# Shaping a minibinder for an AraC family regulator

Target, an AraC family transcriptional regulator from Chryseobacterium, or possibly one domain of it: MEKFRISAQDHIIRNVVECLHCSVFGQGFKEDWNYKLINECTIEFTLKEGKQIKIADIFWFGYFTATD

Starting binder, 86 residues: SKEELEILKRKLDAVVDILKNYSNLGFTYTIEELDENGNVLMLSVDFSDGSILIVIATKNGVLAIYLGEDEELKDFISERMVEINQ

The two are predicted to dock like this:
């Protein structure tokens, strides 16, 4: 099962979570990925069953949350 | 600006230095500007086991994306990202 982690300072991680709940990009991302907070500075994403990994989507999500 | 770019570069250089002290895997890397104004830098790291680390640095901080299955490396990266953003 494909997984990736995003790690950053806690305020950036909070922004990532807010993006997942409140933005069009984040809502689309949740259709493909489950997520779990490992701690205040790390989120782990697990690909949903039957979905394909799209590296470009992972990059753009990270980029948009980093550049907010 | 050149000053902002140098700050971002120092942050990514710190990430590379930390990875060099991690002795379990060999890696290659590149650093590139993602925007014309030098406000966003990206570090791309390819580890010998095929895993990938992408680190994006902006004035807001450093965000790391790790695509891989090495449990020790996962934890190492997570712990060090907190330190680098100081």
């Amino acid at each position: 099962m494909e997984k990736f982690r995003i790690s950053a300072q806690d305020h950036i991680i909070r922004n990532v979570v807010e993006c997942l709940h409140c933005s069009v990009f984040g809502q689309g991302f949740k259709e493909d990925w489950n997520y779990k907070l490992i701690n205040e500075c790390t989120i782990e994403f697990t690909l949903k069953e039957g979905k394909q990994i799209k590296i470009a989507d992972i990059f753009w999500f990270g980029y948009f949350t980093a550049t907010d | 600006s050149k000053e902002e770019l140098e700050i971002l570069k120092r942050k990514l250089d710190a990430v590379v230095d930390i990875l060099k002290n991690y002795s379990n895997l060999g890696f290659t890397y590149t650093i590139e500007e993602l925007d014309e104004n030098g406000n966003v830098l990206m570090l791309s790291v390819d580890f010998s086991d095929g895993s990938i680390l992408i680190v994006i640095a902006t004035k807001n901080g450093v965000l790391a994306i790790y695509l891989g299955e090495d449990e020790e490396l996962k934890d190492f990266i997570s712990e060090r990202m907190v330190e680098i953003n100081q």

The site combines an exposed strand with a helical face. The binder's fourth strand pairs with the backbone of target Arg5 and Ser7, while nonpolar side chains cover target Phe59, Tyr63 and Ala66. The binder's second helix lies across the target's strands.

All structures and binding outcomes here are computed by a model, with nothing measured. Each step makes its swaps in the current lead, the best design so far, and is judged against it. Residues belong to the binder unless marked as the target's.

## The pairing strand and its surroundings

Step 1. What does swapping Leu63 to Met and Ser78 to Ala do to binding? Leu63, on the pairing strand, nestles among target Ile6, Ala8, Gly62 and Ala66. Ser78, in the second helix, hydrogen-bonds to target Ser7 and rests on target Thr42.

Result: Nothing notable; predicted binding holds steady, and neither swap is kept. Met63 trades target Ala8 for target Thr65. Ala78 gives up the hydrogen bond, which suggests it is dispensable.

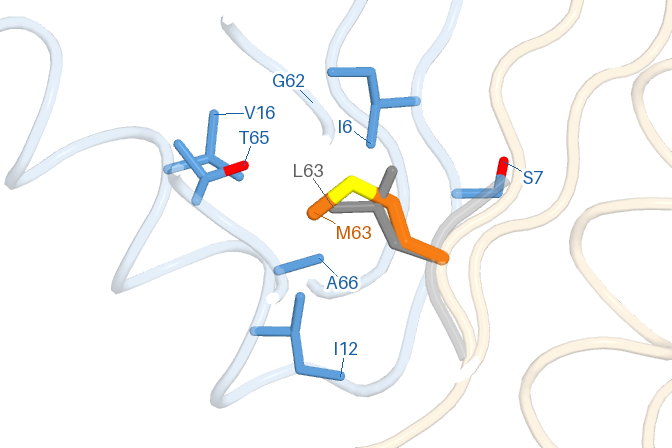
Leu63 to Met near target Ile6, Thr65 and Ala66, with the old side chain gray, the new one orange and target residues blue. Only one of the repeated predictions is pictured each time, with dashes for its possible hydrogen bonds; a bond that most other predictions lack is treated as absent in the text.

Step 2. Is the effect on affinity of Leu34 to Tyr, Tyr66 to His, Met81 to Gln and Gln86 to Asp positive, negative, or null? Loop residue Leu34 covers target Phe59 and Tyr63, Tyr66 pairs with target Arg5, helical Met81 touches target Ser7, and Gln86 has no stable partner.

Result: Negative, as modelled, so the swaps are dropped. His66 preserves the pairing and Gln81 bonds to the backbone of target Ala8. Tyr34 loses target Phe59, however, and Asp75 loses its salt bridge to target Arg5. Either loss may contribute.

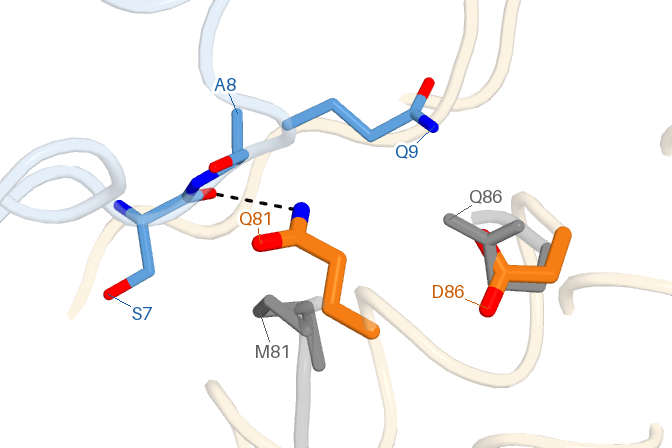
Met81 to Gln and Gln86 to Asp beside target Ser7, Ala8 and Gln9.

Step 3. Could Asn60 to Ser and Gly61 to Gln weaken the interaction? Asn60, in a loop, hydrogen-bonds to the backbone of target Ala66, while Gly61 begins the pairing strand and grazes target Ile12.

Result: Yes, the predicted weakening is large. Ser60 loses that bond, although Gln61 contacts target Ile12 and bonds to the backbone of target Thr65 and Ala66. The turn into the strand may need glycine's flexibility.

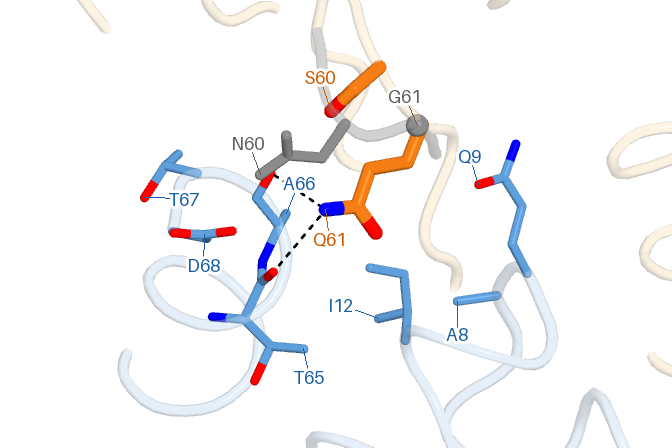
Gly61 to Gln and Asn60 to Ser near target Ile12, Thr65 and Ala66.

Step 4. What do Leu63 to Asn and Val82 to Phe do to binding? Leu63 fills the pocket between the target's strand and helices, and Val82, in the second helix, touches target Cys41.

Result: They weaken predicted binding sharply. Phe82 adds contact with target Asn39, but Asn63 loses target Ile6 and Gly62. A polar amide in a greasy pocket is a plausible cause.

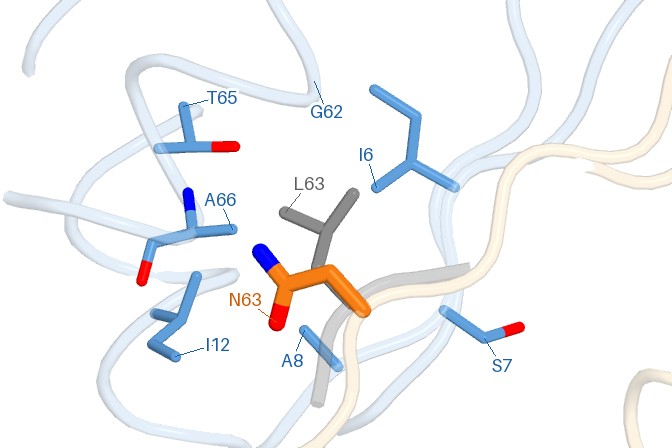
Leu63 to Asn among target Ile6, Ala8, Gly62 and Ala66.

Step 5. Is the effect of Val62 to Asn, Leu63 to Phe, Ala64 to Val and Asn85 to Ala positive, negative, or null? Flanking Leu63 and its pocket, Val62 skims target Ala8 and its neighbours, and Ala64 pairs with target Ser7. Asn85, near the helix end, meets target Gln9.

Result: Strongly negative in the prediction. Phe63 reaches target Ile12 and Val16 and the pairing survives, but Ile56 and Thr58 lose their hold on target Ala66. The added bulk may shift the fit.

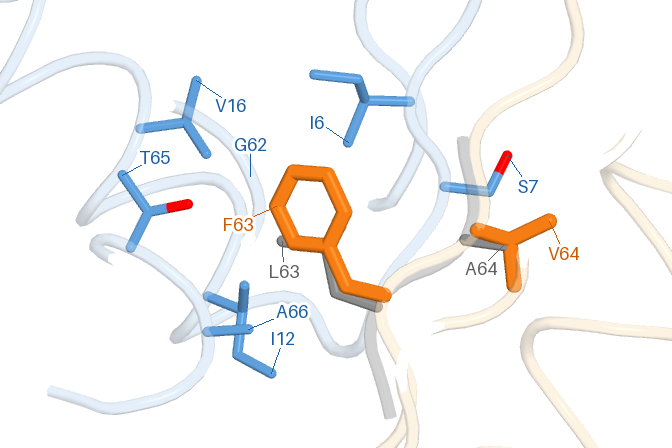
Leu63 to Phe and Ala64 to Val with target Ser7, Ile12, Val16 and Ala66.

## The binder's helices and the central pocket

Step 6. Could Ser78 to Ala and Gln86 to Asn weaken the interaction? In the current lead, still the starting design, Ser78 contacts target Ser7 and Thr42, while terminal Gln86 makes no lasting contact.

Result: Unlikely; it is predicted to stay similar, and the swaps are set aside. Both new residues only brush the target. The salt bridge from Asp75 to target Arg5 also disappears, so it seems inessential.

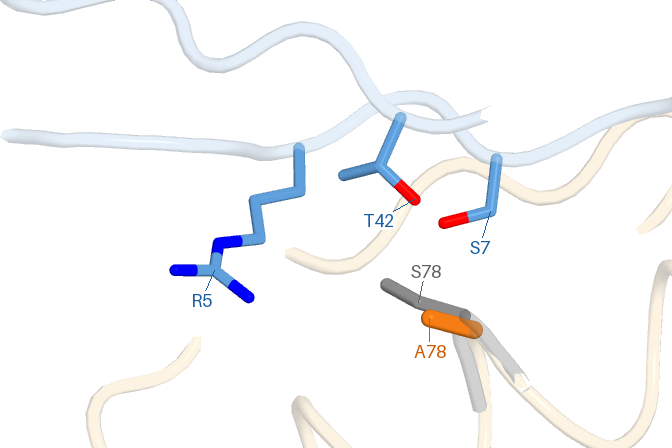
Ser78 to Ala facing target Arg5, Ser7 and Thr42.

Step 7. What do Leu41 to Ala, Leu63 to Met, Arg80 to Ala and Asn85 to Glu do to binding? Leu41, in the second strand, and Arg80, in the second helix, lack stable target contacts. Leu63 occupies the pocket and Asn85 lies against target Gln9.

Result: They strengthen predicted binding, and all four enter the current lead. Met63 again reaches target Thr65, Glu85 stays against target Gln9, and neither alanine engages the target. Flexible methionine may suit the pocket, but it brings no gain in step 1, so no single swap earns the credit.

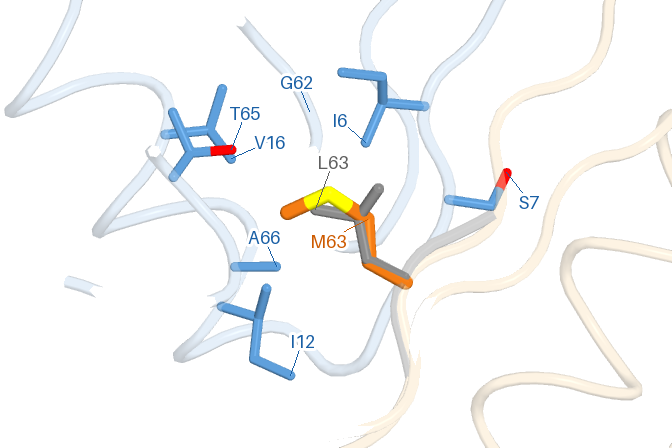
Leu63 to Met among target Ile6, Gly62, Thr65 and Ala66.

Step 8. Is the effect of Asp17 to Glu and Ser78 to Ala positive, negative, or null? Asp17, in the first helix, has no regular target partner, and Ser78 now hydrogen-bonds to target Thr42.

Result: Positive for computed affinity, and both swaps are carried forward. Glu17 stays out of the interface and Ala78 just grazes target Ser7 and Thr42. The contacts do not explain the gain, and Ala78 accompanies unchanged outcomes in steps 1 and 6.

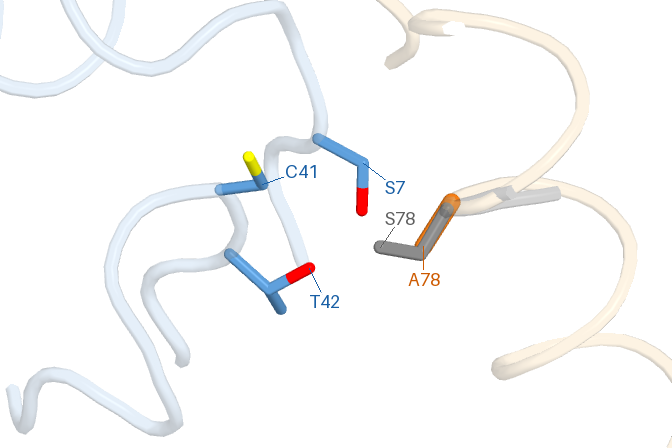
Ser78 to Ala beside target Ser7, Cys41 and Thr42.

Step 9. Could Ala64 to Ser and Glu85 to Ser weaken the interaction? Ala64 pairs backbone to backbone with target Ser7, and Glu85 leans on target Gln9.

Result: Yes, weaker binding is expected. Ser64 adds a hydrogen bond to the backbone of target Ser7 and Ser85 retains target Gln9, while Met81 loses target Ala8. The new bond may not repay the cost of stripping water from a hydroxyl.

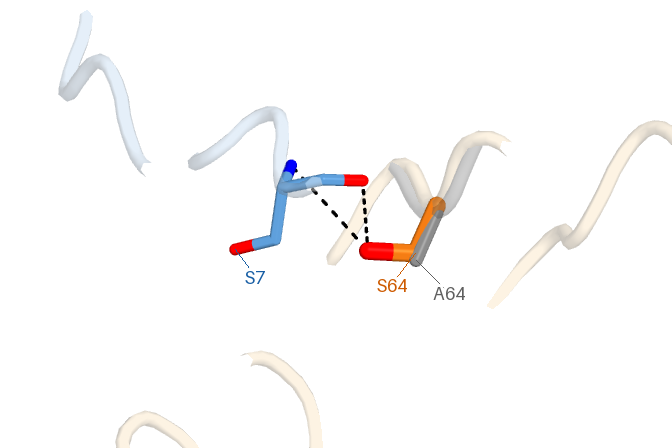
Ala64 to Ser opposite target Ser7.

## Around the paired strands

Step 10. What do Leu8 to His, Lys9 to Ile, Thr58 to Ser and Asn60 to Lys do to binding? Leu8 and Lys9 sit in the first helix, outside the interface. Thr58, on the third strand, skims target Ala66 and Thr67, and the Asn60 backbone now bonds to target His11.

Result: Little; modelled binding holds steady and the current lead stands. Ser58 bonds to the backbone of target Ala66, and Lys60 to that of target Thr65 and Asp68. Reduced packing by Ile56 and Met63 may cancel these gains.

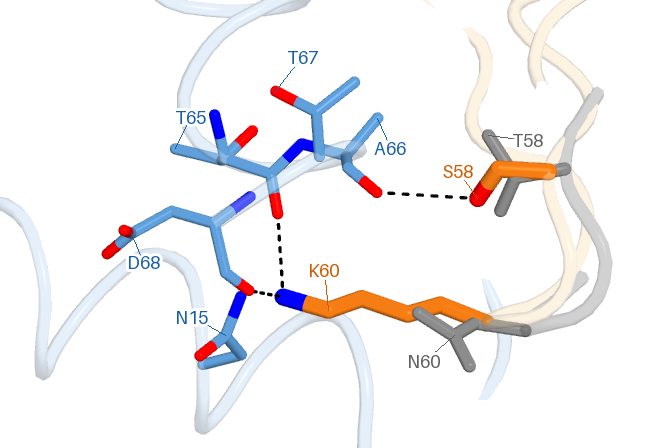
Asn60 to Lys and Thr58 to Ser near target Thr65, Ala66 and Asp68.

Step 11. Is the effect of Gly61 to Glu, Val62 to Glu, Lys74 to Tyr and Glu85 to His positive, negative, or null? Gly61 and Val62 brush target Ile12, and Glu85 meets target Gln9. Lys74, in the second helix, lies along target Arg5 despite their like charges and forms a salt bridge with target Glu44.

Result: Negative, by a wide predicted margin. Glu61 bonds to target His11, and Glu62 and His85 to target Gln9, but Tyr74 cannot form the salt bridge. Losing that bridge or the glycine may outweigh the new bonds.

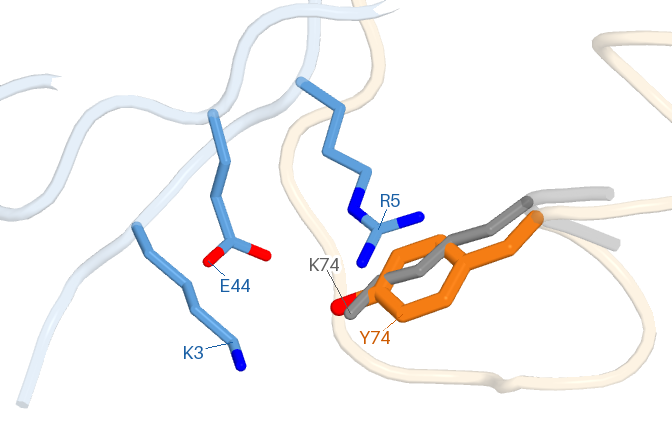
Lys74 to Tyr beside target Lys3, Arg5 and Glu44.

Step 12. Could Met63 to Trp and Glu85 to Asn weaken the interaction? Met63 now touches target Ile6, Ile12, Gly62, Thr65 and Ala66, while Glu85 rests on target Gln9.

Result: Yes, a severe loss is predicted. The binder cannot be placed reliably, so its new contacts are unknown. Since the starting design accommodates Asn85, the likelier explanation is that tryptophan overfills the pocket.

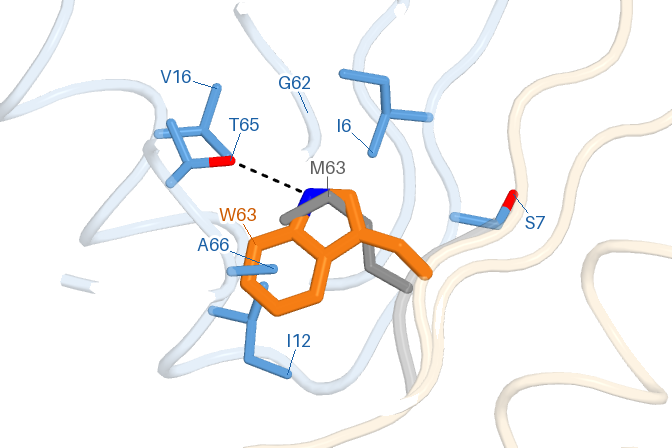
Met63 to Trp with target Ile6, Ile12, Val16 and Ala66.

Step 13. What do Asn60 to Tyr, Tyr66 to Glu, Lys74 to Trp and Ala78 to Tyr do to binding? Asn60 and Tyr66 bond through their backbones to target His11 and Arg5 respectively. Lys74 bridges to target Glu44, and Ala78 grazes target Ser7 and Thr42.

Result: They greatly weaken computed binding. Tyr60 finds target Thr67, Trp74 spreads along the target strand, and Tyr78 reaches target Cys41. The links to target His11 and Glu44 vanish, and the aromatic contacts apparently cannot compensate.

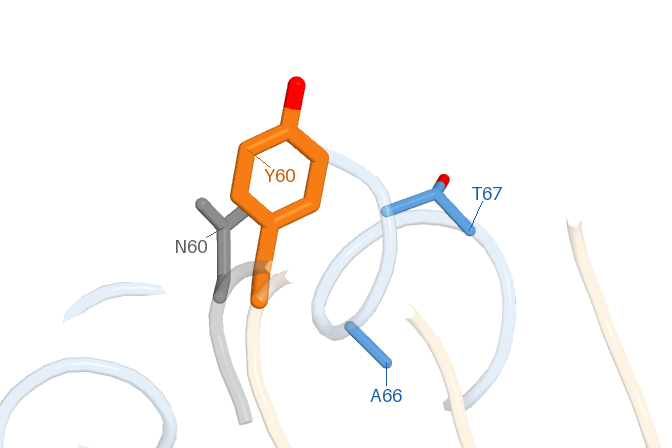
Asn60 to Tyr next to target Ala66 and Thr67.

## The aromatic patch and the second helix

Step 14. Is the effect of Leu34 to Tyr, Tyr66 to His, Lys74 to His and Val82 to Thr positive, negative, or null? Leu34 covers target Phe59 and Tyr63, Tyr66 pairs with target Arg5, Lys74 bridges to target Glu44, and Val82 brushes target Cys41.

Result: Negative for predicted affinity. His66 keeps the pairing and Glu71 gains salt bridges to target Lys3 and Arg5. Yet Tyr34 again loses target Phe59 and His74 loses target Glu44, both plausible costs.

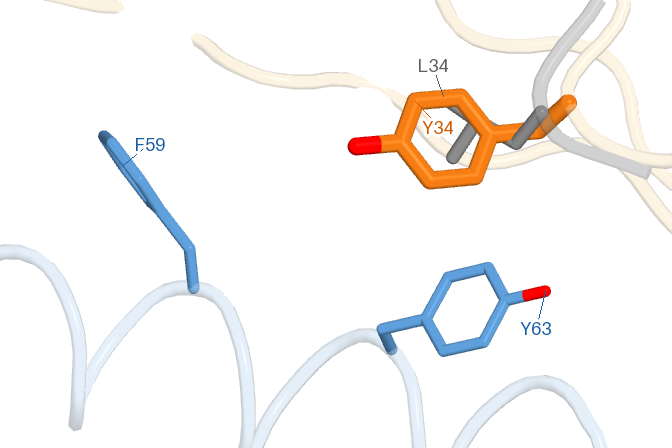
Leu34 to Tyr at target Phe59 and Tyr63.

Step 15. Could Gly61 to Asn, Ala64 to Gly, Lys74 to Pro and Glu85 to Lys weaken the interaction? Gly61 skims target Ile12, Ala64 pairs with target Ser7, Lys74 engages target Arg5 and Glu44, and Glu85 meets target Gln9.

Result: Yes, the expected drop is steep. Asn61 bonds to the backbone of target Ala66 and Gly64 stays paired, but the salt bridge is gone. Proline may also distort the helix, and glycine may loosen the strand.

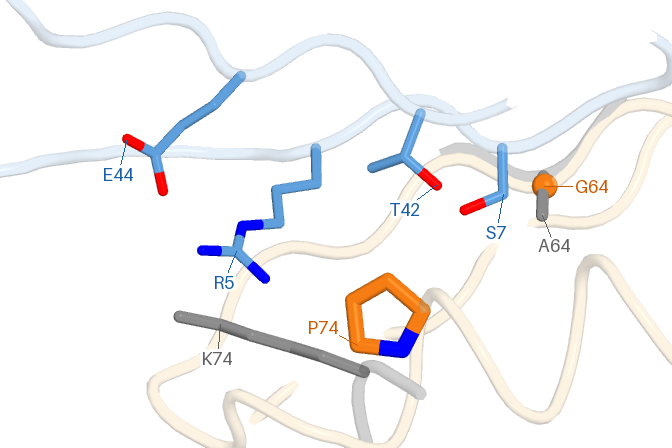
Lys74 to Pro and Ala64 to Gly with target Arg5, Ser7 and Glu44.

Step 16. What do Leu34 to Gly and Ala78 to Leu do to binding? Leu34 lies on target Phe59 and Tyr63, while Ala78 lightly touches target Ser7 and Thr42.

Result: They weaken modelled binding. Gly34 makes a backbone hydrogen bond to target Tyr63 but has no side chain to cover the rings. Leu78 makes only glancing contacts, and Met81 loses target Ser7 and Ala8. Poorer packing at either place could be responsible.

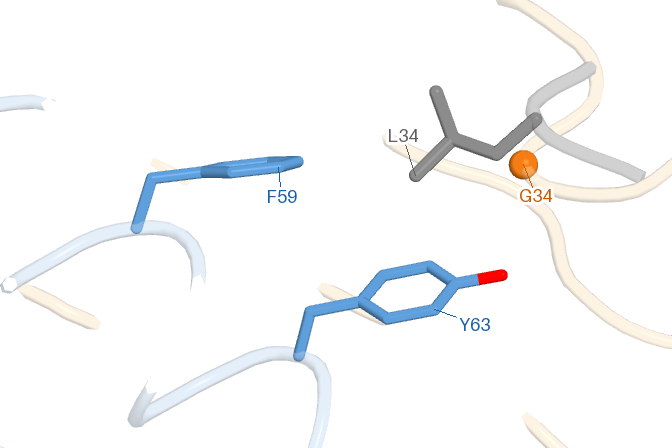
Leu34 to Gly beside target Phe59 and Tyr63.

Step 17. Is the effect of Leu34 to Thr and Ile56 to Val positive, negative, or null? Leu34 spans the same rings, and Ile56, on the third strand, presses against target Gly62, Tyr63 and Ala66.

Result: Negative, according to the prediction. Thr34 only grazes target Tyr63, and Val56 retains just target Ala66. The shorter side chains probably leave this nonpolar face less well covered.

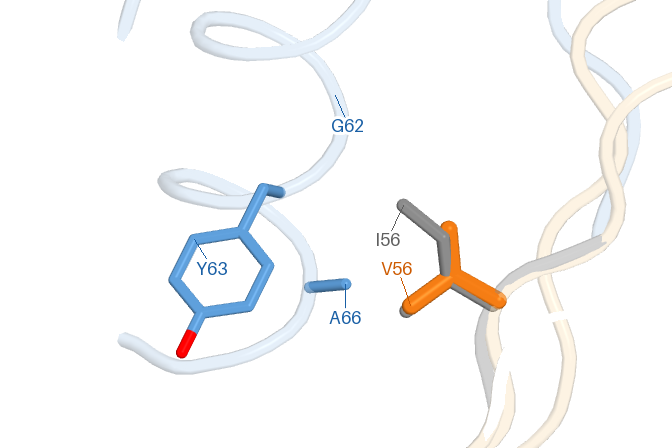
Ile56 to Val facing target Gly62, Tyr63 and Ala66.

## The whole interface

The best design comes from step 8 and is predicted to bind far better than the start. It carries Asp17 to Glu, Leu41 to Ala, Leu63 to Met, Ser78 to Ala, Arg80 to Ala and Asn85 to Glu.

Final sequence: SKEELEILKRKLDAVVEILKNYSNLGFTYTIEELDENGNVAMLSVDFSDGSILIVIATKNGVMAIYLGEDEELKDFIAEAMVEIEQ

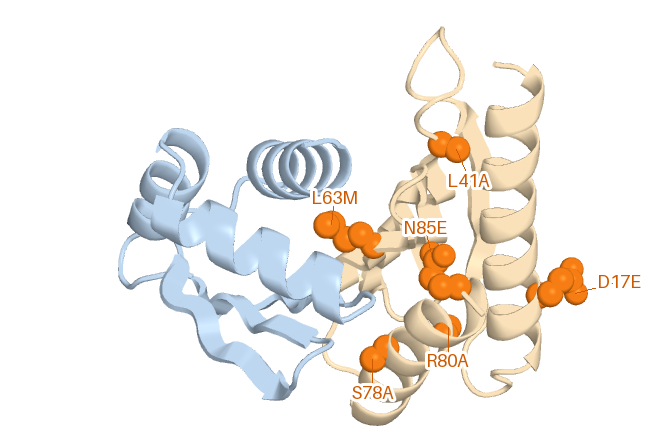
The final complex, with the target pale blue, the binder pale orange and side chains that differ from the start as orange spheres.

The predictions favor a binder that pairs with target Ser7 and Arg5 through the backbone at positions 64 and 66, with nonpolar packing alongside. Position 63 is best served by a flexible, medium-sized hydrophobic residue, methionine or leucine. Full-sized aliphatic side chains at 34 and 56, supported by Val40 and Met42, cover target Phe59 and Tyr63. On the second helix, the favored arrangement has Lys74 bridging to target Glu44, a small residue at 78, Met81 against target Ser7 and Ala8, and Glu85 beside target Gln9.

Because the swaps come in groups, individual preferences remain inferences. The predictions argue against asparagine or aromatic rings at 63, against replacing Gly61 or Lys74, and against smaller residues or tyrosine at 34. They favor preserving the packing and the salt bridge to target Glu44 over adding hydrogen bonds at the rim.